# Mutating a minibinder against a clostridial DUF1540 protein

The target was a DUF1540 domain-containing protein from Clostridia.

Target sequence: MTILKCSATKCLYNENELCSRGDIEITGDNAHRADETNCGSFRDRATAGMTNSKAHHCGCEKINIDCKAQECTYNDQRKCTASAIDVVGCSTDGCNETKCNTFSCKC

Starting binder: SRRRFRRYVMRILRRLRRRLEKRKSARARRLLRIVSSLRYMVKKDPTEEVLIRALIIAIIIRRIIMQ

All structures and binding changes here were computed predictions, with nothing measured in the lab.

## 1. K44L

Binder K44, on helix 2, had no stable contact with the target. With K44L, the target was predicted to be held more tightly, so this candidate became the parent. Leucine made no stable contact either. A salt bridge appeared between binder R14 and target D35, but nothing local explained the gain.

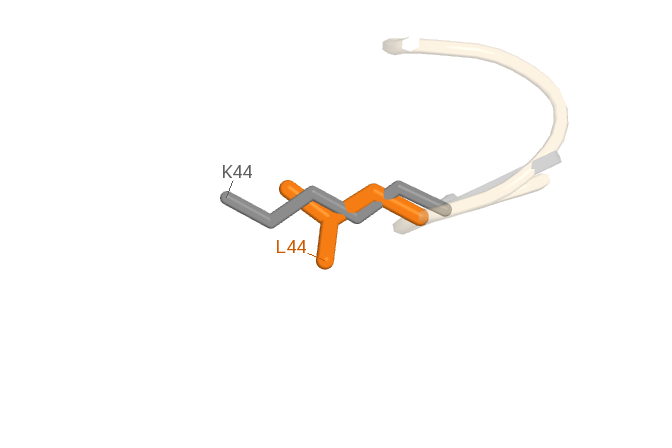
K44L, with the old side chain gray and the new one orange; target residues, blue in other close-ups, are too distant to appear. Throughout, dashed lines are the polar contacts of just the one model drawn; only those that persist from model to model count as bonds in the text.

## 2. R6F

In the parent, R6 on helix 1 only grazed target G28 and D29. Introducing R6F gave tighter predicted binding, and the mutation was kept. Phenylalanine packed against target N30 and E36, while binder R7 traded a hydrogen bond to the target's N30 backbone for one to H32. The ring probably covered this surface better than a flexible arginine.

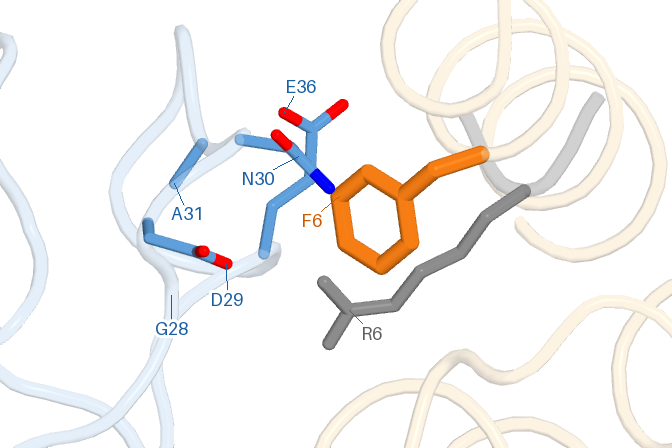
R6F beside target G28, D29, N30, A31 and E36.

## 3. R7K

Binder R7 lay against target H32 and hydrogen-bonded to it. For R7K, modelled binding was weaker than the parent's, so arginine stayed. Lysine retained both interactions, leaving the loss without an obvious cause, though arginine's flat guanidinium group may fit a histidine ring better.

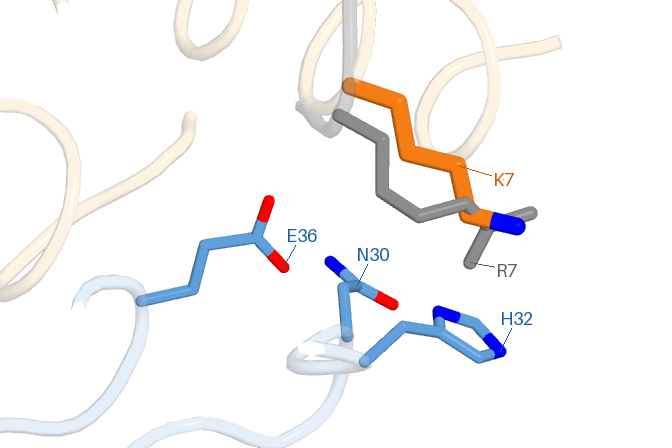
R7K with target N30, H32 and E36.

## 4. R39Q

R39, on binder helix 2, formed salt bridges with target D35 and E97 and hydrogen-bonded to the D35 backbone. Once R39Q was introduced, predicted binding became far weaker, and the candidate was dropped. It could not be placed reliably on the target. Shorter, neutral glutamine presumably could not tie the two carboxylates together.

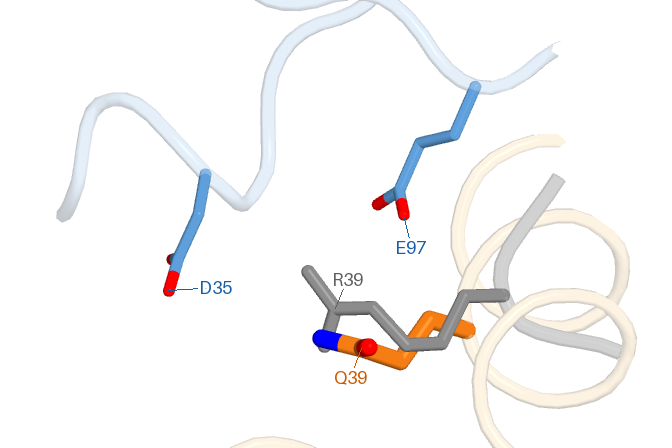
R39Q with target D35 and E97.

## 5. S36H

Binder S36, on helix 2, touched only target C95. The predicted affinity conferred by S36H exceeded the parent's, and the mutation was carried forward. Histidine packed against target T92 and C95 and hydrogen-bonded to E97. Its larger polar ring apparently reached partners that serine could not.

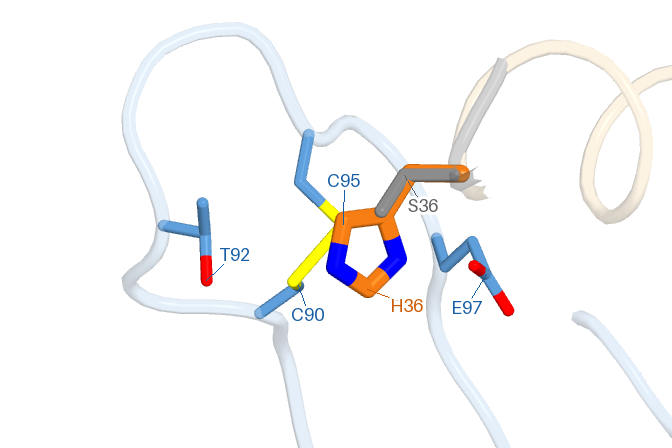
S36H among target C90, T92, C95 and E97.

## 6. R14L/R17A

On binder helix 1, R14 formed salt bridges with target D35 and E36 and leaned on R33 despite their like charges. Binder R17 also paired with D35. The double mutant's computed affinity sank far below the parent's, and it was discarded. No dependable bound structure emerged. Losing two positive charges at an acidic patch was the likely cause, although their shares could not be separated.

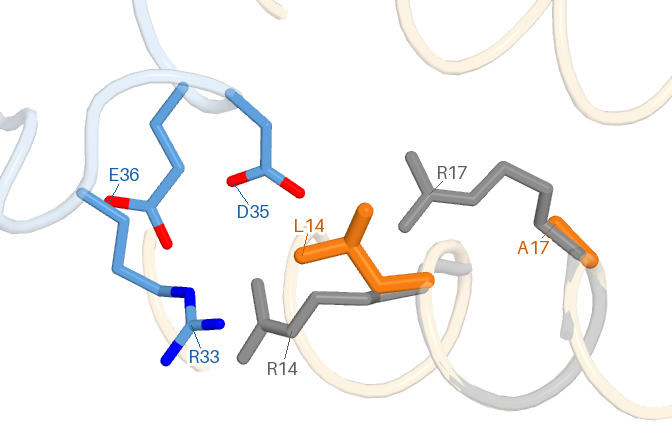
R14L/R17A laid onto the parent's pose, with target R33, D35 and E36.

## 7. M10H

Binder M10, on helix 1, rested against target E36. With M10H, the target was predicted to be held far more weakly, so the parent stood. Histidine touched target D35 and E36 and hydrogen-bonded to the D35 backbone, but binder R14 lost its salt bridge to D35. The new contacts may have displaced a more valuable one.

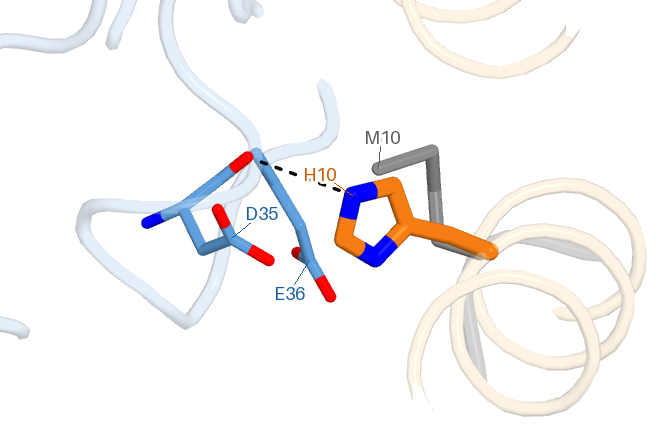
M10H beside target D35 and E36.

## 8. K43Y

K43, on binder helix 2, hydrogen-bonded to the backbones of target D35, T37 and T98 and formed a salt bridge with E97. Introducing K43Y gave much looser predicted binding, and lysine was retained. The candidate had no convincing bound position. Tyrosine probably could not replace a compact ammonium group that served several oxygens at once.

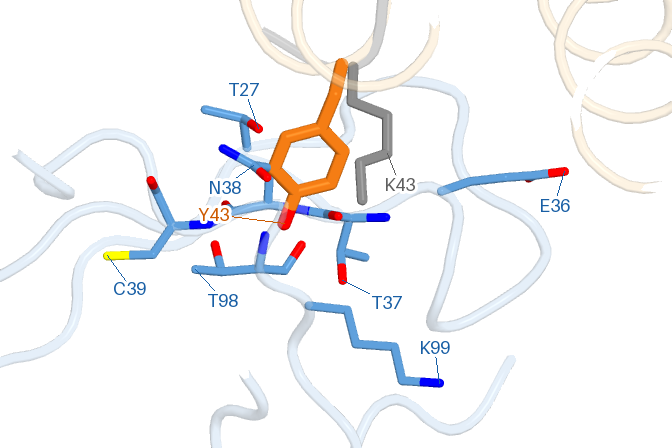
K43Y laid onto the parent's pose, with target T27, E36, T37, N38, C39, T98 and K99.

## 9. R14K

R14K kept the charge of the binder arginine that bridged target D35 and E36. This candidate's modelled binding was weaker than the parent's, and it was set aside. Lysine made neither salt bridge yet remained near positively charged target R33. Arginine's reach and forked head therefore seemed to matter alongside its charge.

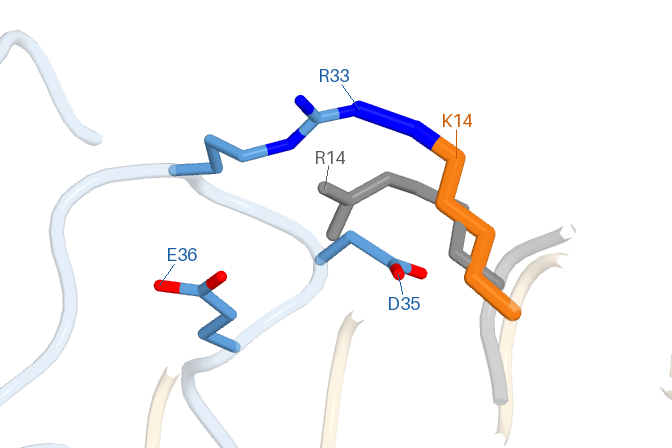
R14K with target R33, D35 and E36.

## 10. I52R

I52, on binder helix 3, had no lasting target contact. Once I52R was introduced, predicted binding was about the same, and the parent was kept. Arginine found no partner either, consistent with a position outside the interface.

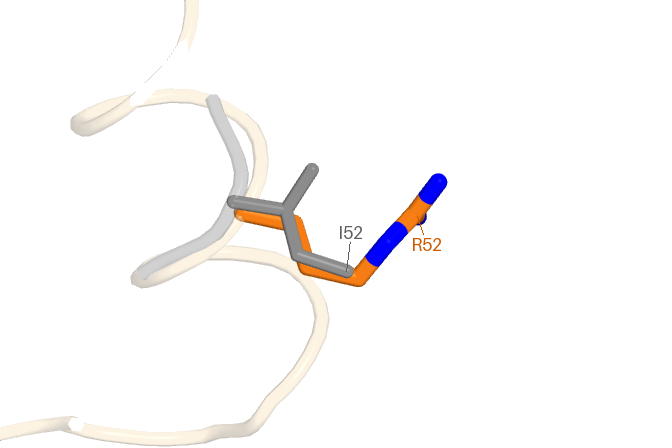
I52R, with no target residue near enough to draw.

## 11. Y8P/M10L

On binder helix 1, Y8 made no stable target contact, while M10 touched target E36. The predicted affinity conferred by Y8P/M10L exceeded the parent's, so both were carried forward. Proline did not engage the target, and leucine preserved the E36 contact. Binder F6 now reached target A31, and binder R7 gained packing with E36 and a hydrogen bond to the N30 backbone. The helix may have settled differently, since proline tends to distort helices, but neither mutation could be credited alone.

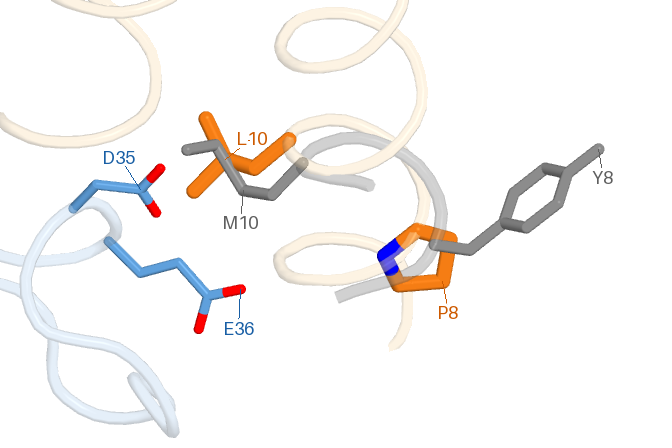
Y8P/M10L with target D35 and E36.

## 12. R3A/P8Y

Binder R3 only brushed target D29 and N30, and P8 had no steady partner. With R3A/P8Y, which restored the original tyrosine, computed affinity rose above the parent's, making this the new parent. Alanine packed against target N30, Y8 stayed out of contact, and binder K43 and L44 gained interactions with target N38. A small residue at position 3 or relief from proline could each have helped.

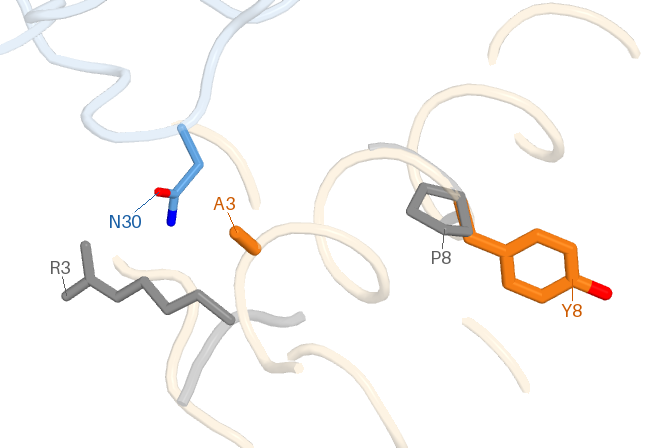
R3A/P8Y near target N30, with the old binder laid onto the new pose.

## 13. F6Q/R14Y

Binder F6 covered target N30 and E36, while R14 bridged target D35 and E36. With F6Q/R14Y, the target was predicted to be held far more weakly, and the pair was rejected. Glutamine hydrogen-bonded to N30 and tyrosine lay against D35. These were probably poor substitutes for the lost ring packing and two salt bridges.

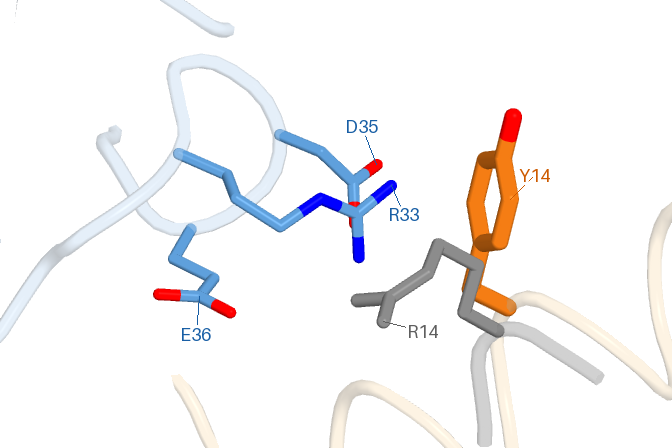
R14Y with target R33, D35 and E36.

## 14. R17L/L32E

Binder R17 paired with target D35, and L32, on helix 2, grazed target T92. Introducing R17L/L32E gave looser predicted binding, so neither was kept. Both new residues lacked stable contacts, and binder K43 lost its hydrogen bond to target N38. Either the missing salt bridge or the added negative charge could have been responsible.

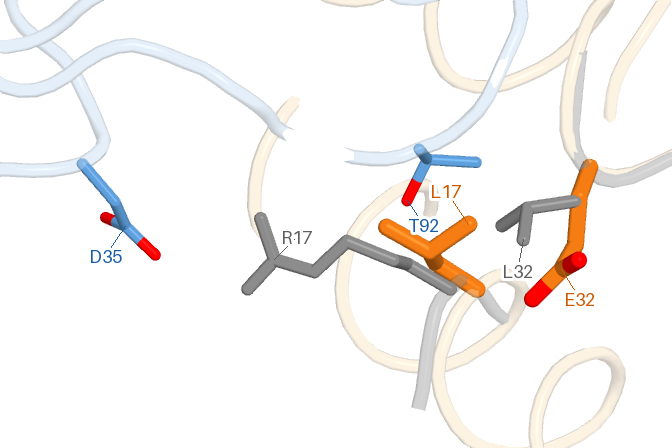
R17L/L32E with target D35 and T92.

## 15. L10E/R14F

Binder L10 rested on target E36, one of the two acids held by binder R14. For L10E/R14F, modelled binding was far weaker than the parent's, and the candidate was dropped. Glutamate formed a salt bridge with target R33 but sat close to E36, while phenylalanine merely packed against D35. Pairing with R33 apparently could not offset the acid repulsion and lost arginine bridges.

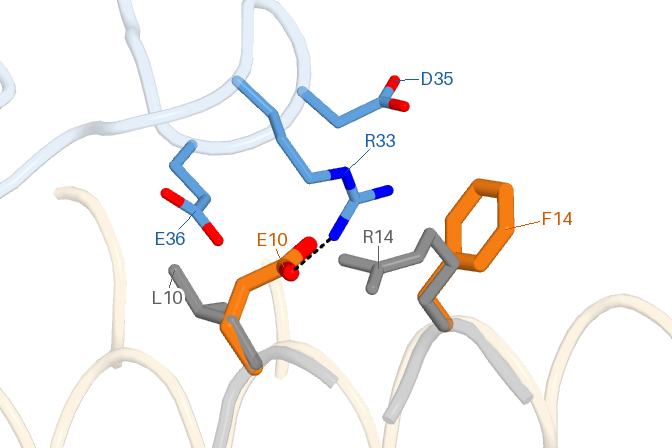
L10E/R14F with target R33, D35 and E36.

## 16. A3L/R14M

Binder A3 touched target N30, and R14 paired with target D35 and E36. Once A3L/R14M was introduced, predicted binding became much weaker, leaving the parent in place. Leucine kept the N30 contact, but methionine only skimmed target R33 and D35, and binder H36 lost its hydrogen bond to target E97. Removing the arginine was the likelier cause, though it was not isolated.

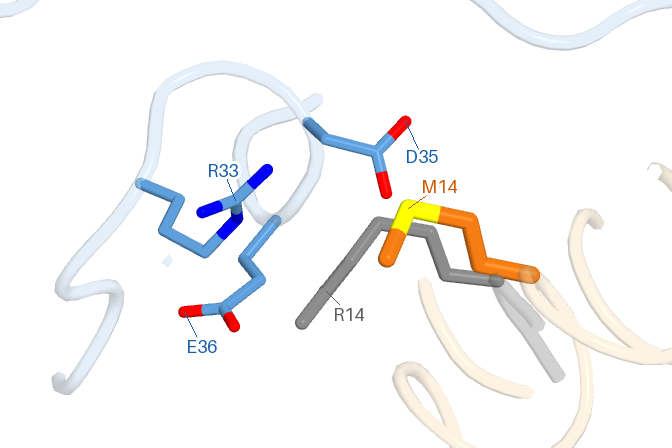
R14M beside target R33, D35 and E36.

## 17. F6Y/H36K

Binder F6 lay on target N30 and E36, while binder H36 touched T92 and C95 and hydrogen-bonded to E97. The predicted affinity conferred by F6Y/H36K trailed the parent's, and the pair was not adopted. Tyrosine kept N30 and swapped E36 packing for a backbone hydrogen bond. Lysine reached target C90 and bonded to T92 instead of E97. Binder K43 and L44 lost interactions with target N38, suggesting a poorer fit along helix 2.

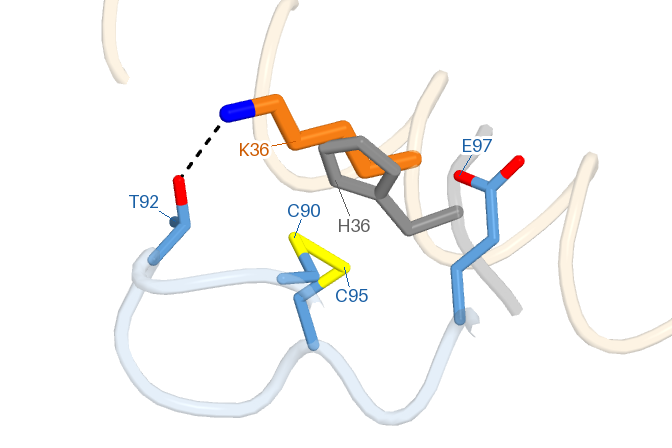
H36K among target C90, T92, C95 and E97.

## 18. L32E

Here binder L32, which grazed target T92, was mutated alone. The L32E candidate's computed affinity fell far below the parent's, so leucine stayed. Glutamate found no steady partner, binder R17 lost its bridge to target D35, and binder K43 lost interactions with N38 and E97. Negative charge probably suited this acidic surface poorly. L32E could thus account for the loss in candidate 14, although the contacts did not explain why that pair suffered less.

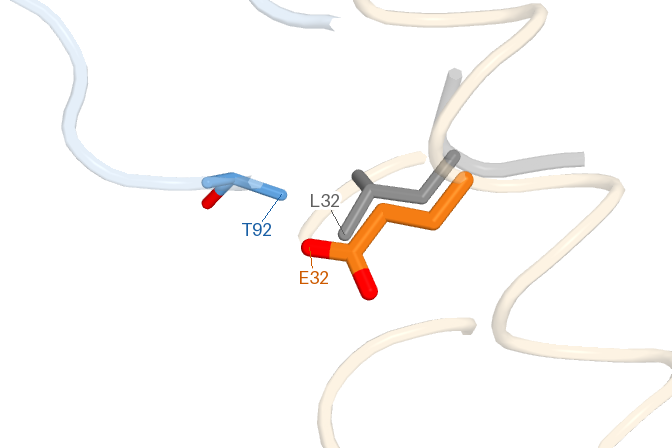
L32E near target T92.

## 19. F6W/R14P

This pair replaced binder F6, over target N30 and E36, and binder R14, at D35 and E36. With F6W/R14P, the target was predicted to be held far more weakly, and the parent was retained. Tryptophan extended the packing to target G28 and A31, but proline made no stable contact, and binder R17 lost its D35 bridge. Lost salt bridges and a disturbed helix plausibly outweighed any benefit from the larger ring.

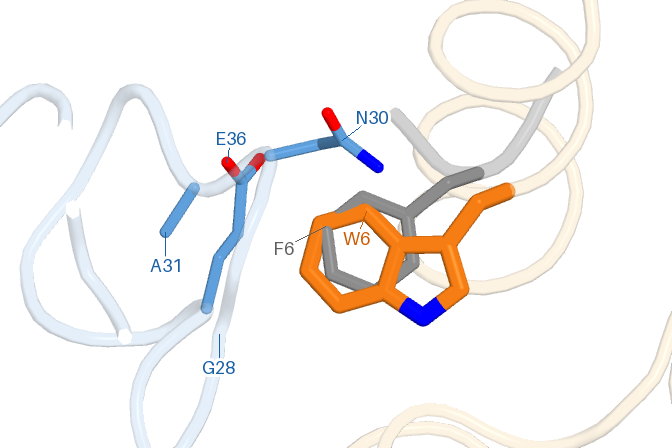
F6W with target G28, N30, A31 and E36.

## The best design and what the target favored

Candidate 12 was best overall. It carried R3A/R6F/M10L/S36H/K44L and was predicted to bind far better than the starting binder, with a confidently modelled interface.

Final sequence: SRARFFRYVLRILRRLRRRLEKRKSARARRLLRIVHSLRYMVKLDPTEEVLIRALIIAIIIRRIIMQ

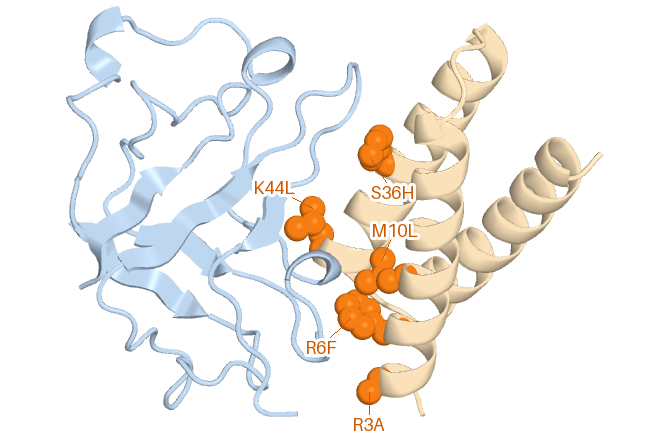
The final complex, with the target pale blue, the binder pale orange and side chains that differ from the start as orange spheres.

The predictions favored positive side chains of particular shapes around target D35, E36 and E97. Binder R14 and R39 each bridged two of these acids, while K43 combined a salt bridge with hydrogen bonds to the target's backbone. Even lysine fell short of arginine at binder position 14, as it did at position 7 against target H32.

Around that core, the predictions favored phenylalanine at binder position 6, over target N30 and E36, and histidine at 36, against T92, C95 and E97. Leucine was preferred to lysine at binder position 44. Small A3 and nonpolar L10 also fitted, though each arrived with a second mutation.

The binder changes to avoid, by these predictions, were replacing R14, R39 or K43, putting histidine at 10 and putting glutamate at 32. New contacts generally did not compensate when the central salt bridges were lost.